Sequence variants of a minibinder against sulfopyruvate decarboxylase subunit alpha

The target was the alpha subunit of sulfopyruvate decarboxylase from Methanococcus maripaludis, and the starting design was a 67-residue minibinder. Every structure was predicted, and every effect on binding was computed from the modelled interface rather than measured.

Target sequence: MNASEAVYKAILDSGVDFVTSVPCANLKTVLNYLNDDKDIQHIPVTREEEGIGVCTGAYLGGRKTALLMQNSGLGNSINAIGSLVKVYKIPILIIISHRGDLKEKISAQIPMGQWTKKLLETVEIPYFSPKTPDEAYKLIKDASELSINMEYPVAILLDALYWEHDK

Starting design: DVVDRLKRNPKIDVDFDDELVDVIEAFYLVKKESDAERNKKRMRRFLIKVFKMSESNADEIVKILHQ

Here is the predicted structure of the unmutated complex.
Amino acid sequence: MNASEAVYKAILDSGVDFVTSVPCANLKTVLNYLNDDKDIQHIPVTREEEGIGVCTGAYLGGRKTALLMQNSGLGNSINAIGSLVKVYKIPILIIISHRGDLKEKISAQIPMGQWTKKLLETVEIPYFSPKTPDEAYKLIKDASELSINMEYPVAILLDALYWEHDK
Amino acid sequence: DVVDRLKRNPKIDVDFDDELVDVIEAFYLVKKESDAERNKKRMRRFLIKVFKMSESNADEIVKILHQ
């Protein structure tokens, strides 16, 4: 499996049936697979904090949810994580394209890239950073189960080295 | 639109901020009829605990969401 296939297959095999997203370049192929899958309802949103609210409502309606976004969206989501998710303990599988770290060429991306893990720690979201497609497949499935069992979001970070496996 | 129907209901006195609207619309879109009573109770409890709604406002909202 290449990088995008592993992510898509892990989401499917986790039993996730509702996905919300803010599109970004590294997620494009994954989002195309999700759009073509008749067993997953995919609702793109314009802002990442909107995705937190949408996943909350879908979970209360009986769905198993995932949110796909770039790491810059985490900053926009801190308040919604506190007000909706931490207060009521809503499970969400969060898959983050992690820019602004090794191999980053755009200087404006670097501050949030360096802060991503610190922000997740601040809001108490566990995170895991698989390096290969096989690791991503296993860790995404395990993270989905952990999110349900702890009644809280769990994040998977996929950096630029991970996405090189799409080539 | 279900949020518009809620806003127009004279029995409901709630400030429908963006977070509440997002939650309600997603719930209404995806709720499973086979688990209606479980989902109804979960949503009611969520509205009261997180949005600090009165029981009467939460009950009326949940009633309309399941029509």

The binder rested on the target through its second and third helices. Along helix 2, Val23, Ala26, Phe27 and Val30 covered a helical stretch of the target rich in small residues, including Gly53, Gly57, Ala58 and Gly61. Binder Glu19 hydrogen-bonded to target Ser83, while binder Asp22 lay near the similarly charged target Glu50. In the following loop, binder Lys32 formed a salt bridge with target Asp17. From helix 3, Asn39 and Arg42 hydrogen-bonded to target Gly61 and Tyr59, respectively, and Phe46, Val50 and Phe51 together covered target Leu60, Leu84 and Tyr88. This design served as the first lead, and each mutant was built on the current lead and compared with it.

1. Ala26Met with Lys31Thr left predicted binding about the same. In helix 2, methionine kept alanine's contacts with target Val54 and Gly57 and extended to target Phe18, Ile43 and Ala58. Loop position 31 only grazed target Gly61 with either side chain. Covering more hydrophobic surface brought no net benefit, and neither edit was kept.

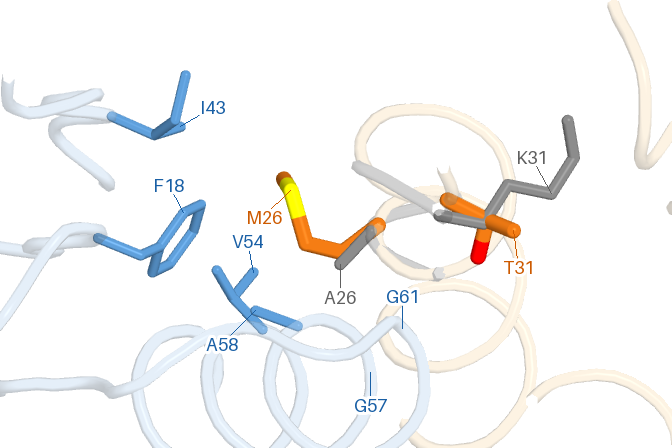
Ala26Met and Lys31Thr near target Phe18, Ile43, Val54 and Gly61, with old side chains in gray, new ones in orange and target residues in blue. The close-ups each come from a single predicted structure, whose polar contacts are dashed; a bond that most other predictions lack is treated as absent in the text.

2. Asp22His with Val30Met was computed to be neutral. Histidine removed the negative charge beside target Glu50 and lay against that residue. Farther along helix 2, methionine retained target Phe18 and Ala58, exchanged target Gly61 for Gln41, and made a backbone hydrogen bond with target Arg63. Relieving a likely repulsion was not enough in this pairing, so the current lead stood.

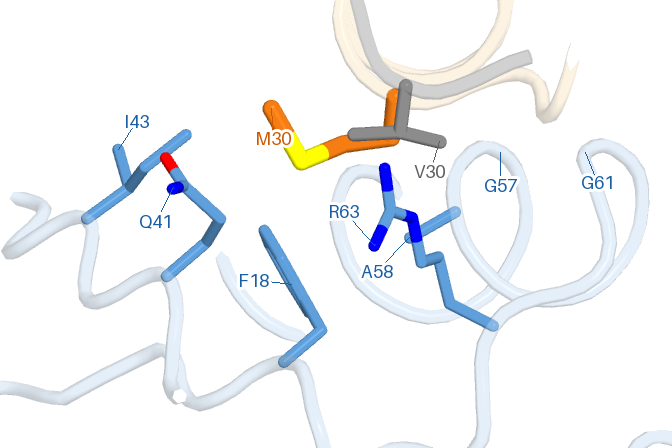
Val30Met beside target Phe18, Gln41, Ala58 and Arg63.

3. Glu19Trp with Arg42Ile gave a poorer predicted binder. Tryptophan still touched target Leu84 but lost the hydrogen bond to target Ser83. In helix 3, the short, nonpolar isoleucine gave up arginine's bonds to target Tyr59 and scarcely reached target Leu60. Binder Asn39 also lost its hold on target Gly61. The combined loss of polar contacts and packing may explain the result, though neither edit was isolated. Both were discarded.

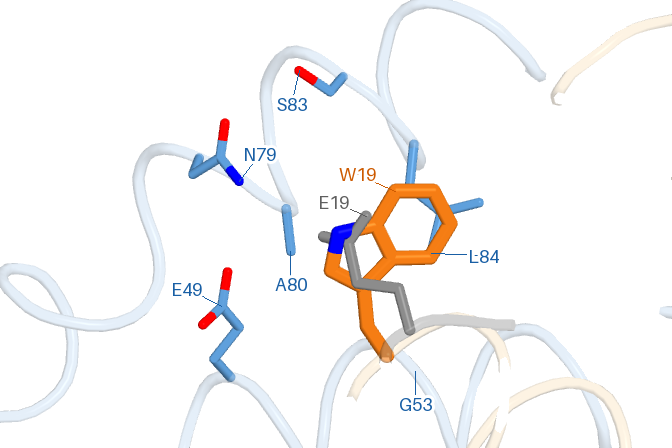
Glu19Trp near target Ala80, Ser83 and Leu84.

4. Glu19His with Arg42Lys was level with the current lead by the score. Histidine hydrogen-bonded to target Glu49 in place of Ser83 and touched target Ala80 and Leu84. Lysine kept a hydrogen bond to target Tyr59 and added a backbone hydrogen bond with target Tyr88. These positions evidently accepted other polar side chains that could find partners, but the edits were not carried forward.

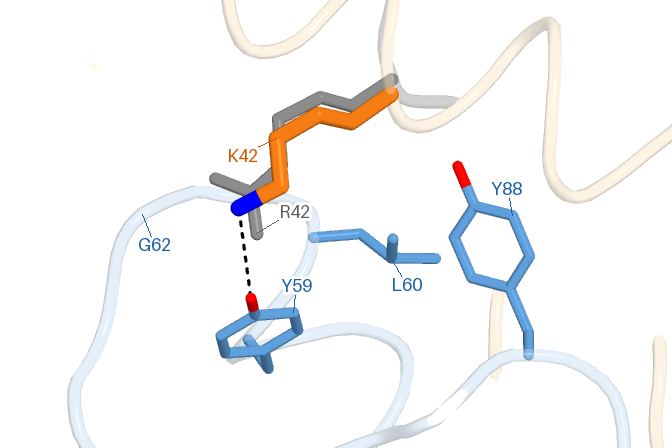
Arg42Lys beside target Tyr59, Leu60 and Tyr88.

5. Asp22His with Arg42Trp produced no appreciable change in predicted affinity. Histidine again lay against target Glu50 and Gly53. Tryptophan stayed in contact with target Tyr59 without arginine's hydrogen bonds, while binder Arg38 gained one to the backbone of target Leu60. The bonds from position 42 thus appeared replaceable, perhaps when packing or a neighbor compensated. The starting design remained the current lead.

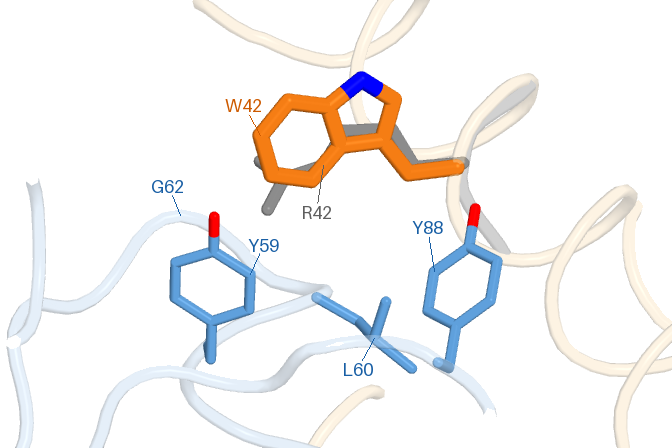
Arg42Trp with target Tyr59, Leu60, Gly62 and Tyr88.

6. Asp22Thr with Val30Thr was a predicted gain. Binder Thr22 removed the like charge near target Glu50 and touched target Val54 as well as Gly53. Binder Thr30, similar in shape to valine, stayed against target Phe18, Ala58 and Arg63 and gained a backbone hydrogen bond with the last. Mutant 2 had also removed the charge and gained such a bond without benefit, so the fit of these compact side chains may have mattered. This mutant became the current lead.

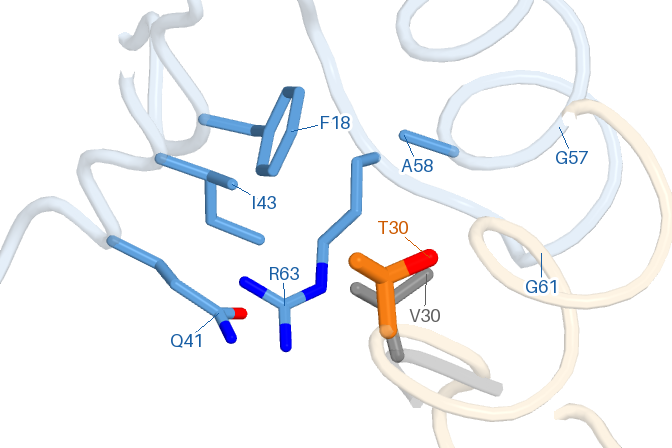
Val30Thr among target Phe18, Ala58, Gly61 and Arg63.

7. Ala26Gly with Thr30Val made little difference by the score. Without alanine's methyl group, position 26 only brushed target Val54, Gly57 and Ala58. Valine regained target Gly61 but lost the backbone bond with target Arg63, and binder Lys32 lost its salt bridge and backbone bond. The contacts did not explain why these losses cost so little, although the result hinted that binder Thr30 was not essential. Neither edit was retained.

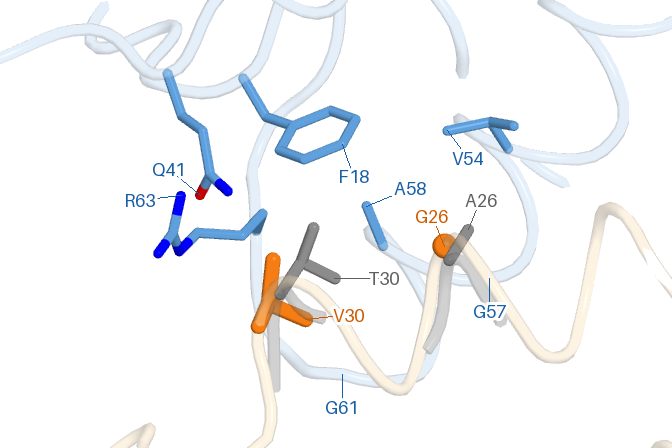
Thr30Val and Ala26Gly facing target Phe18, Val54, Gly57 and Arg63.

8. Thr22Ala with Phe27Tyr was computed to be slightly unfavorable. Alanine kept contact with target Gly53 but no longer reached target Val54. In the middle of helix 2, tyrosine covered target Gly57, Leu60 and Gly61 just as phenylalanine had. Reduced packing at position 22 was a plausible but unproven cause, and the current lead was unchanged.

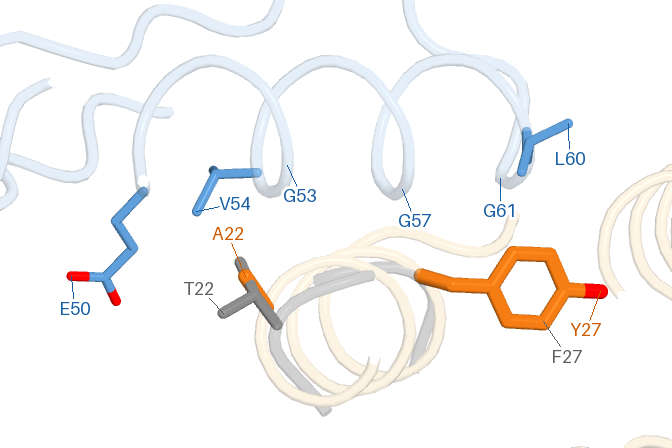
Phe27Tyr and Thr22Ala along target Gly53, Val54, Gly57, Leu60 and Gly61.

9. Leu29His with Lys32Leu yielded a comparable predicted binder. Position 29 in helix 2 traded contact with target Ile43 for a glancing approach to target Gln41. In the loop, leucine could not form the salt bridge to target Asp17, but the backbone-to-backbone bond with target Gly61 survived. As in mutant 7, the salt bridge seemed dispensable. The edits were set aside.

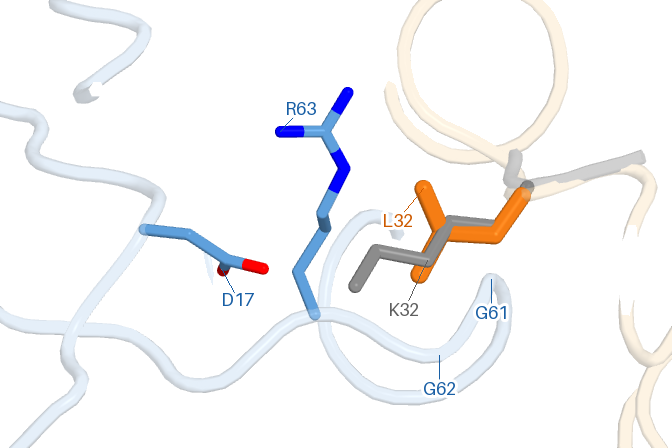
Lys32Leu near target Asp17, Gly61, Gly62 and Arg63.

10. Asn39Leu with Met43Tyr was expected to reduce affinity greatly. Both edits lay in helix 3. Leucine touched target Gly61 and Gly62 but lacked asparagine's hydrogen bond to the target backbone. Tyrosine, like methionine, contacted target Leu60, while binder Arg42 lost its packing there. A rigid ring may have fitted poorly where a flexible chain had been, though the pairing left the cause open. Both edits were dropped.

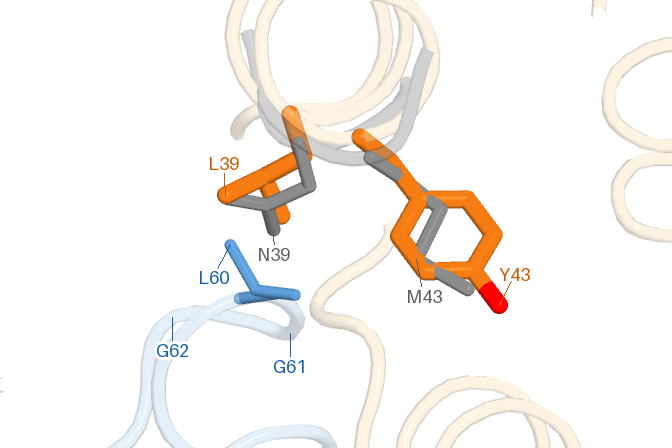
Asn39Leu and Met43Tyr beside target Leu60, Gly61 and Gly62.

11. Glu19Gln with Phe27Tyr was slightly superior by the score. Glutamine preserved the hydrogen bond to target Ser83 and the contact with target Leu84, and tyrosine kept the ring over target Gly57, Leu60 and Gly61. These unchanged contacts offered no explanation for the small predicted gain. Phe27Tyr had also been part of a slight predicted loss in mutant 8, a reminder that a paired result belongs to both edits. Gln19 and Tyr27 joined the current lead.

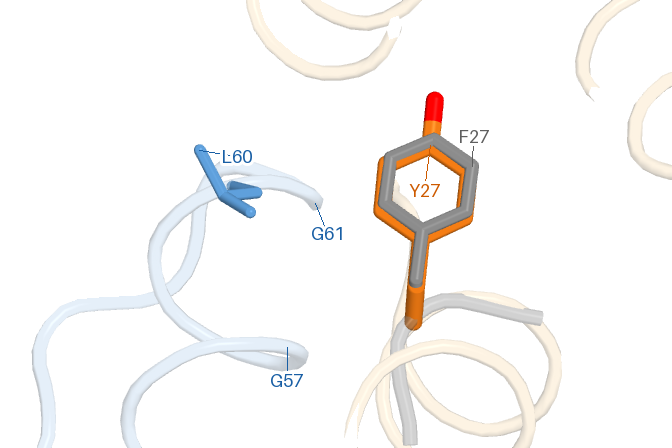
Phe27Tyr over target Gly57, Leu60 and Gly61.

12. Asp15Glu with Tyr27Phe was a predicted loss. Loop position 15 made no lasting contact with the target in either form, and phenylalanine met the same target residues as tyrosine. Elsewhere, binder Thr30 and Lys32 stopped packing against target Arg63. Together with mutant 11, this suggested a preference for tyrosine at position 27, although an indirect effect of Asp15Glu could not be excluded. The current lead stood.

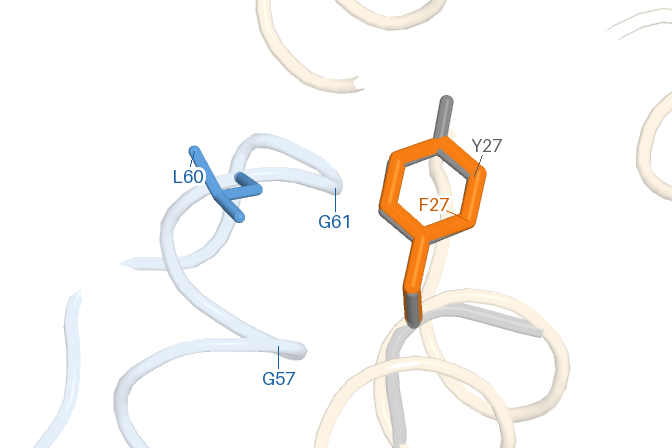
Tyr27Phe beside target Gly57, Leu60 and Gly61.

13. Val23Tyr with Met43Leu was far inferior by the score. In helix 2, tyrosine met target Gly53, Thr56 and Leu84, as the much smaller valine had. Binder Gln19 left target Ser83 and Leu84 and bonded to target Glu49 instead. In helix 3, leucine hardly reached target Leu60, on which methionine had rested. Crowding at position 23, looser packing at position 43, or both could have been responsible. Neither edit was kept.

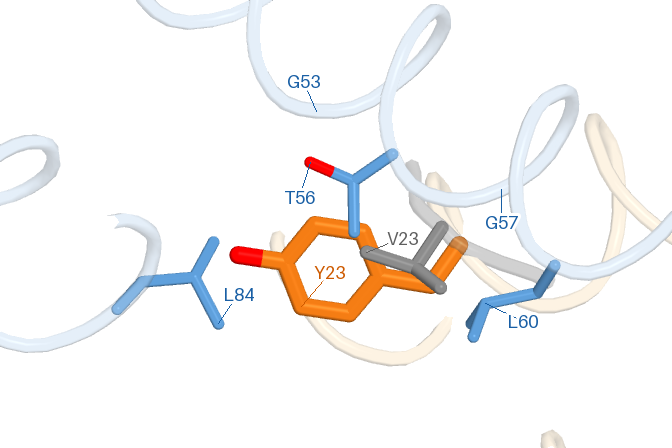
Val23Tyr among target Gly53, Thr56 and Leu84.

14. Gln19Phe with Val23Thr was expected to leave affinity roughly unchanged. Phenylalanine lay against target Ile52 and Gly53 instead of Ser83 and Leu84, and threonine retained only target Thr56. Helix 3 lost packing around target Tyr88, although binder Arg45 gained a hydrogen bond to it. Compared with mutant 13, this was consistent with position 23 tolerating polarity more readily than bulk. The current lead was retained.

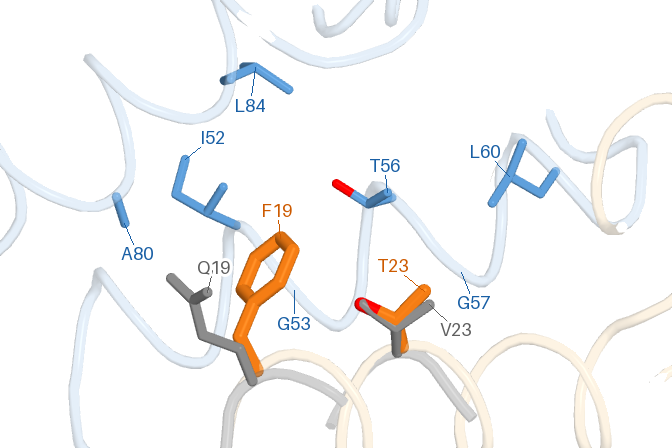
Val23Thr and Gln19Phe near target Ile52, Gly53, Thr56 and Leu84.

15. Ala26Gly with Asn39Leu was computed to be about neutral. Glycine again made only faint contact with target Val54, Gly57 and Ala58, and leucine touched target Gly61 without hydrogen-bonding to it. Because Asn39Leu was tolerated here, Met43Tyr became the likelier source of the large predicted loss in mutant 10, though the backgrounds differed. The edits were not adopted.

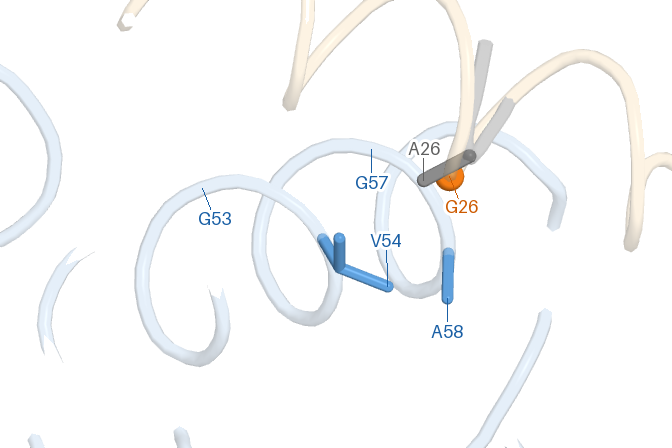
Ala26Gly opposite target Gly53, Val54, Gly57 and Ala58.

16. Arg45Asp with Met53Ile gave a slightly better predicted binder. In helix 3, aspartate kept arginine's contact with target Tyr88 and added a hydrogen bond to it, a natural pairing because a carboxylate readily accepts a bond from a tyrosine hydroxyl. Binder Arg42 gained backbone hydrogen bonds with target Leu60 and Tyr88. Binder loop position 53 had no persistent target contact before or after, making Arg45Asp the more plausible contributor, though it was not tested alone. Both edits entered the current lead.

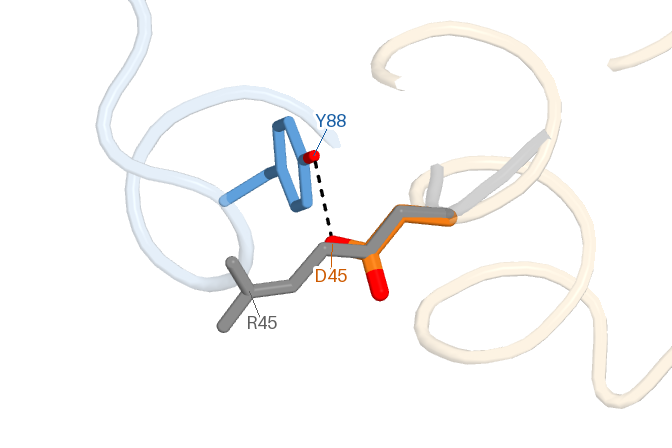
Arg45Asp beside target Tyr88.

The best design overall was mutant 16, which carried Glu19Gln, Asp22Thr, Phe27Tyr, Val30Thr, Arg45Asp and Met53Ile. It was far superior to the starting design by the score, and its interface was predicted with confidence.

Final design: DVVDRLKRNPKIDVDFDDQLVTVIEAYYLTKKESDAERNKKRMRDFLIKVFKISESNADEIVKILHQ

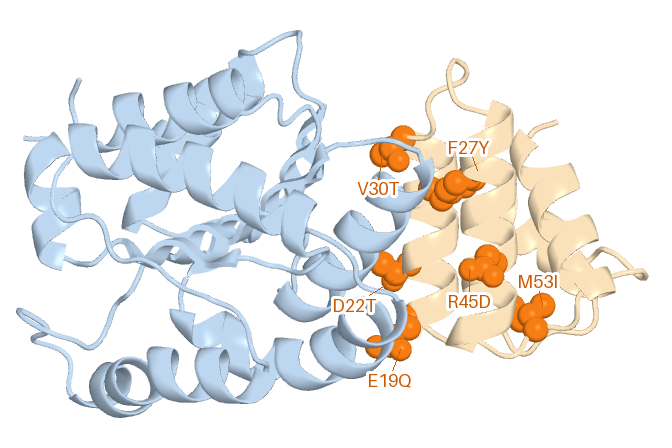
The final complex, with the target in pale blue, the binder in pale orange and the side chains that differ from the start as orange spheres.

Against this target, the predictions favored compact side chains along binder helix 2, where it crossed the target helix running through Gly53 and Gly57: threonine at 22, valine at 23, alanine at 26 and threonine at 30. Positions 26 and 30 tolerated other sizes. Binder position 27 suited an aromatic ring, probably best as tyrosine, over target Gly57, Leu60 and Gly61. Position 19 was fairly permissive, with neutral glutamine maintaining the hydrogen bond to target Ser83.

On helix 3, the favored arrangement had methionine at 43 against target Leu60, a side chain at 42 long enough to reach target Tyr59, and aspartate at 45 bonding to target Tyr88. Binder Phe46, Val50 and Phe51 supplied hydrophobic packing but were never varied, while the Lys32 salt bridge and the Asn39 hydrogen bond appeared expendable. Since all edits came in pairs, the warnings remain inferences: the predictions argued against a bulky ring at binder position 23, replacing methionine at 43, and combining tryptophan at 19 with a short nonpolar residue at 42.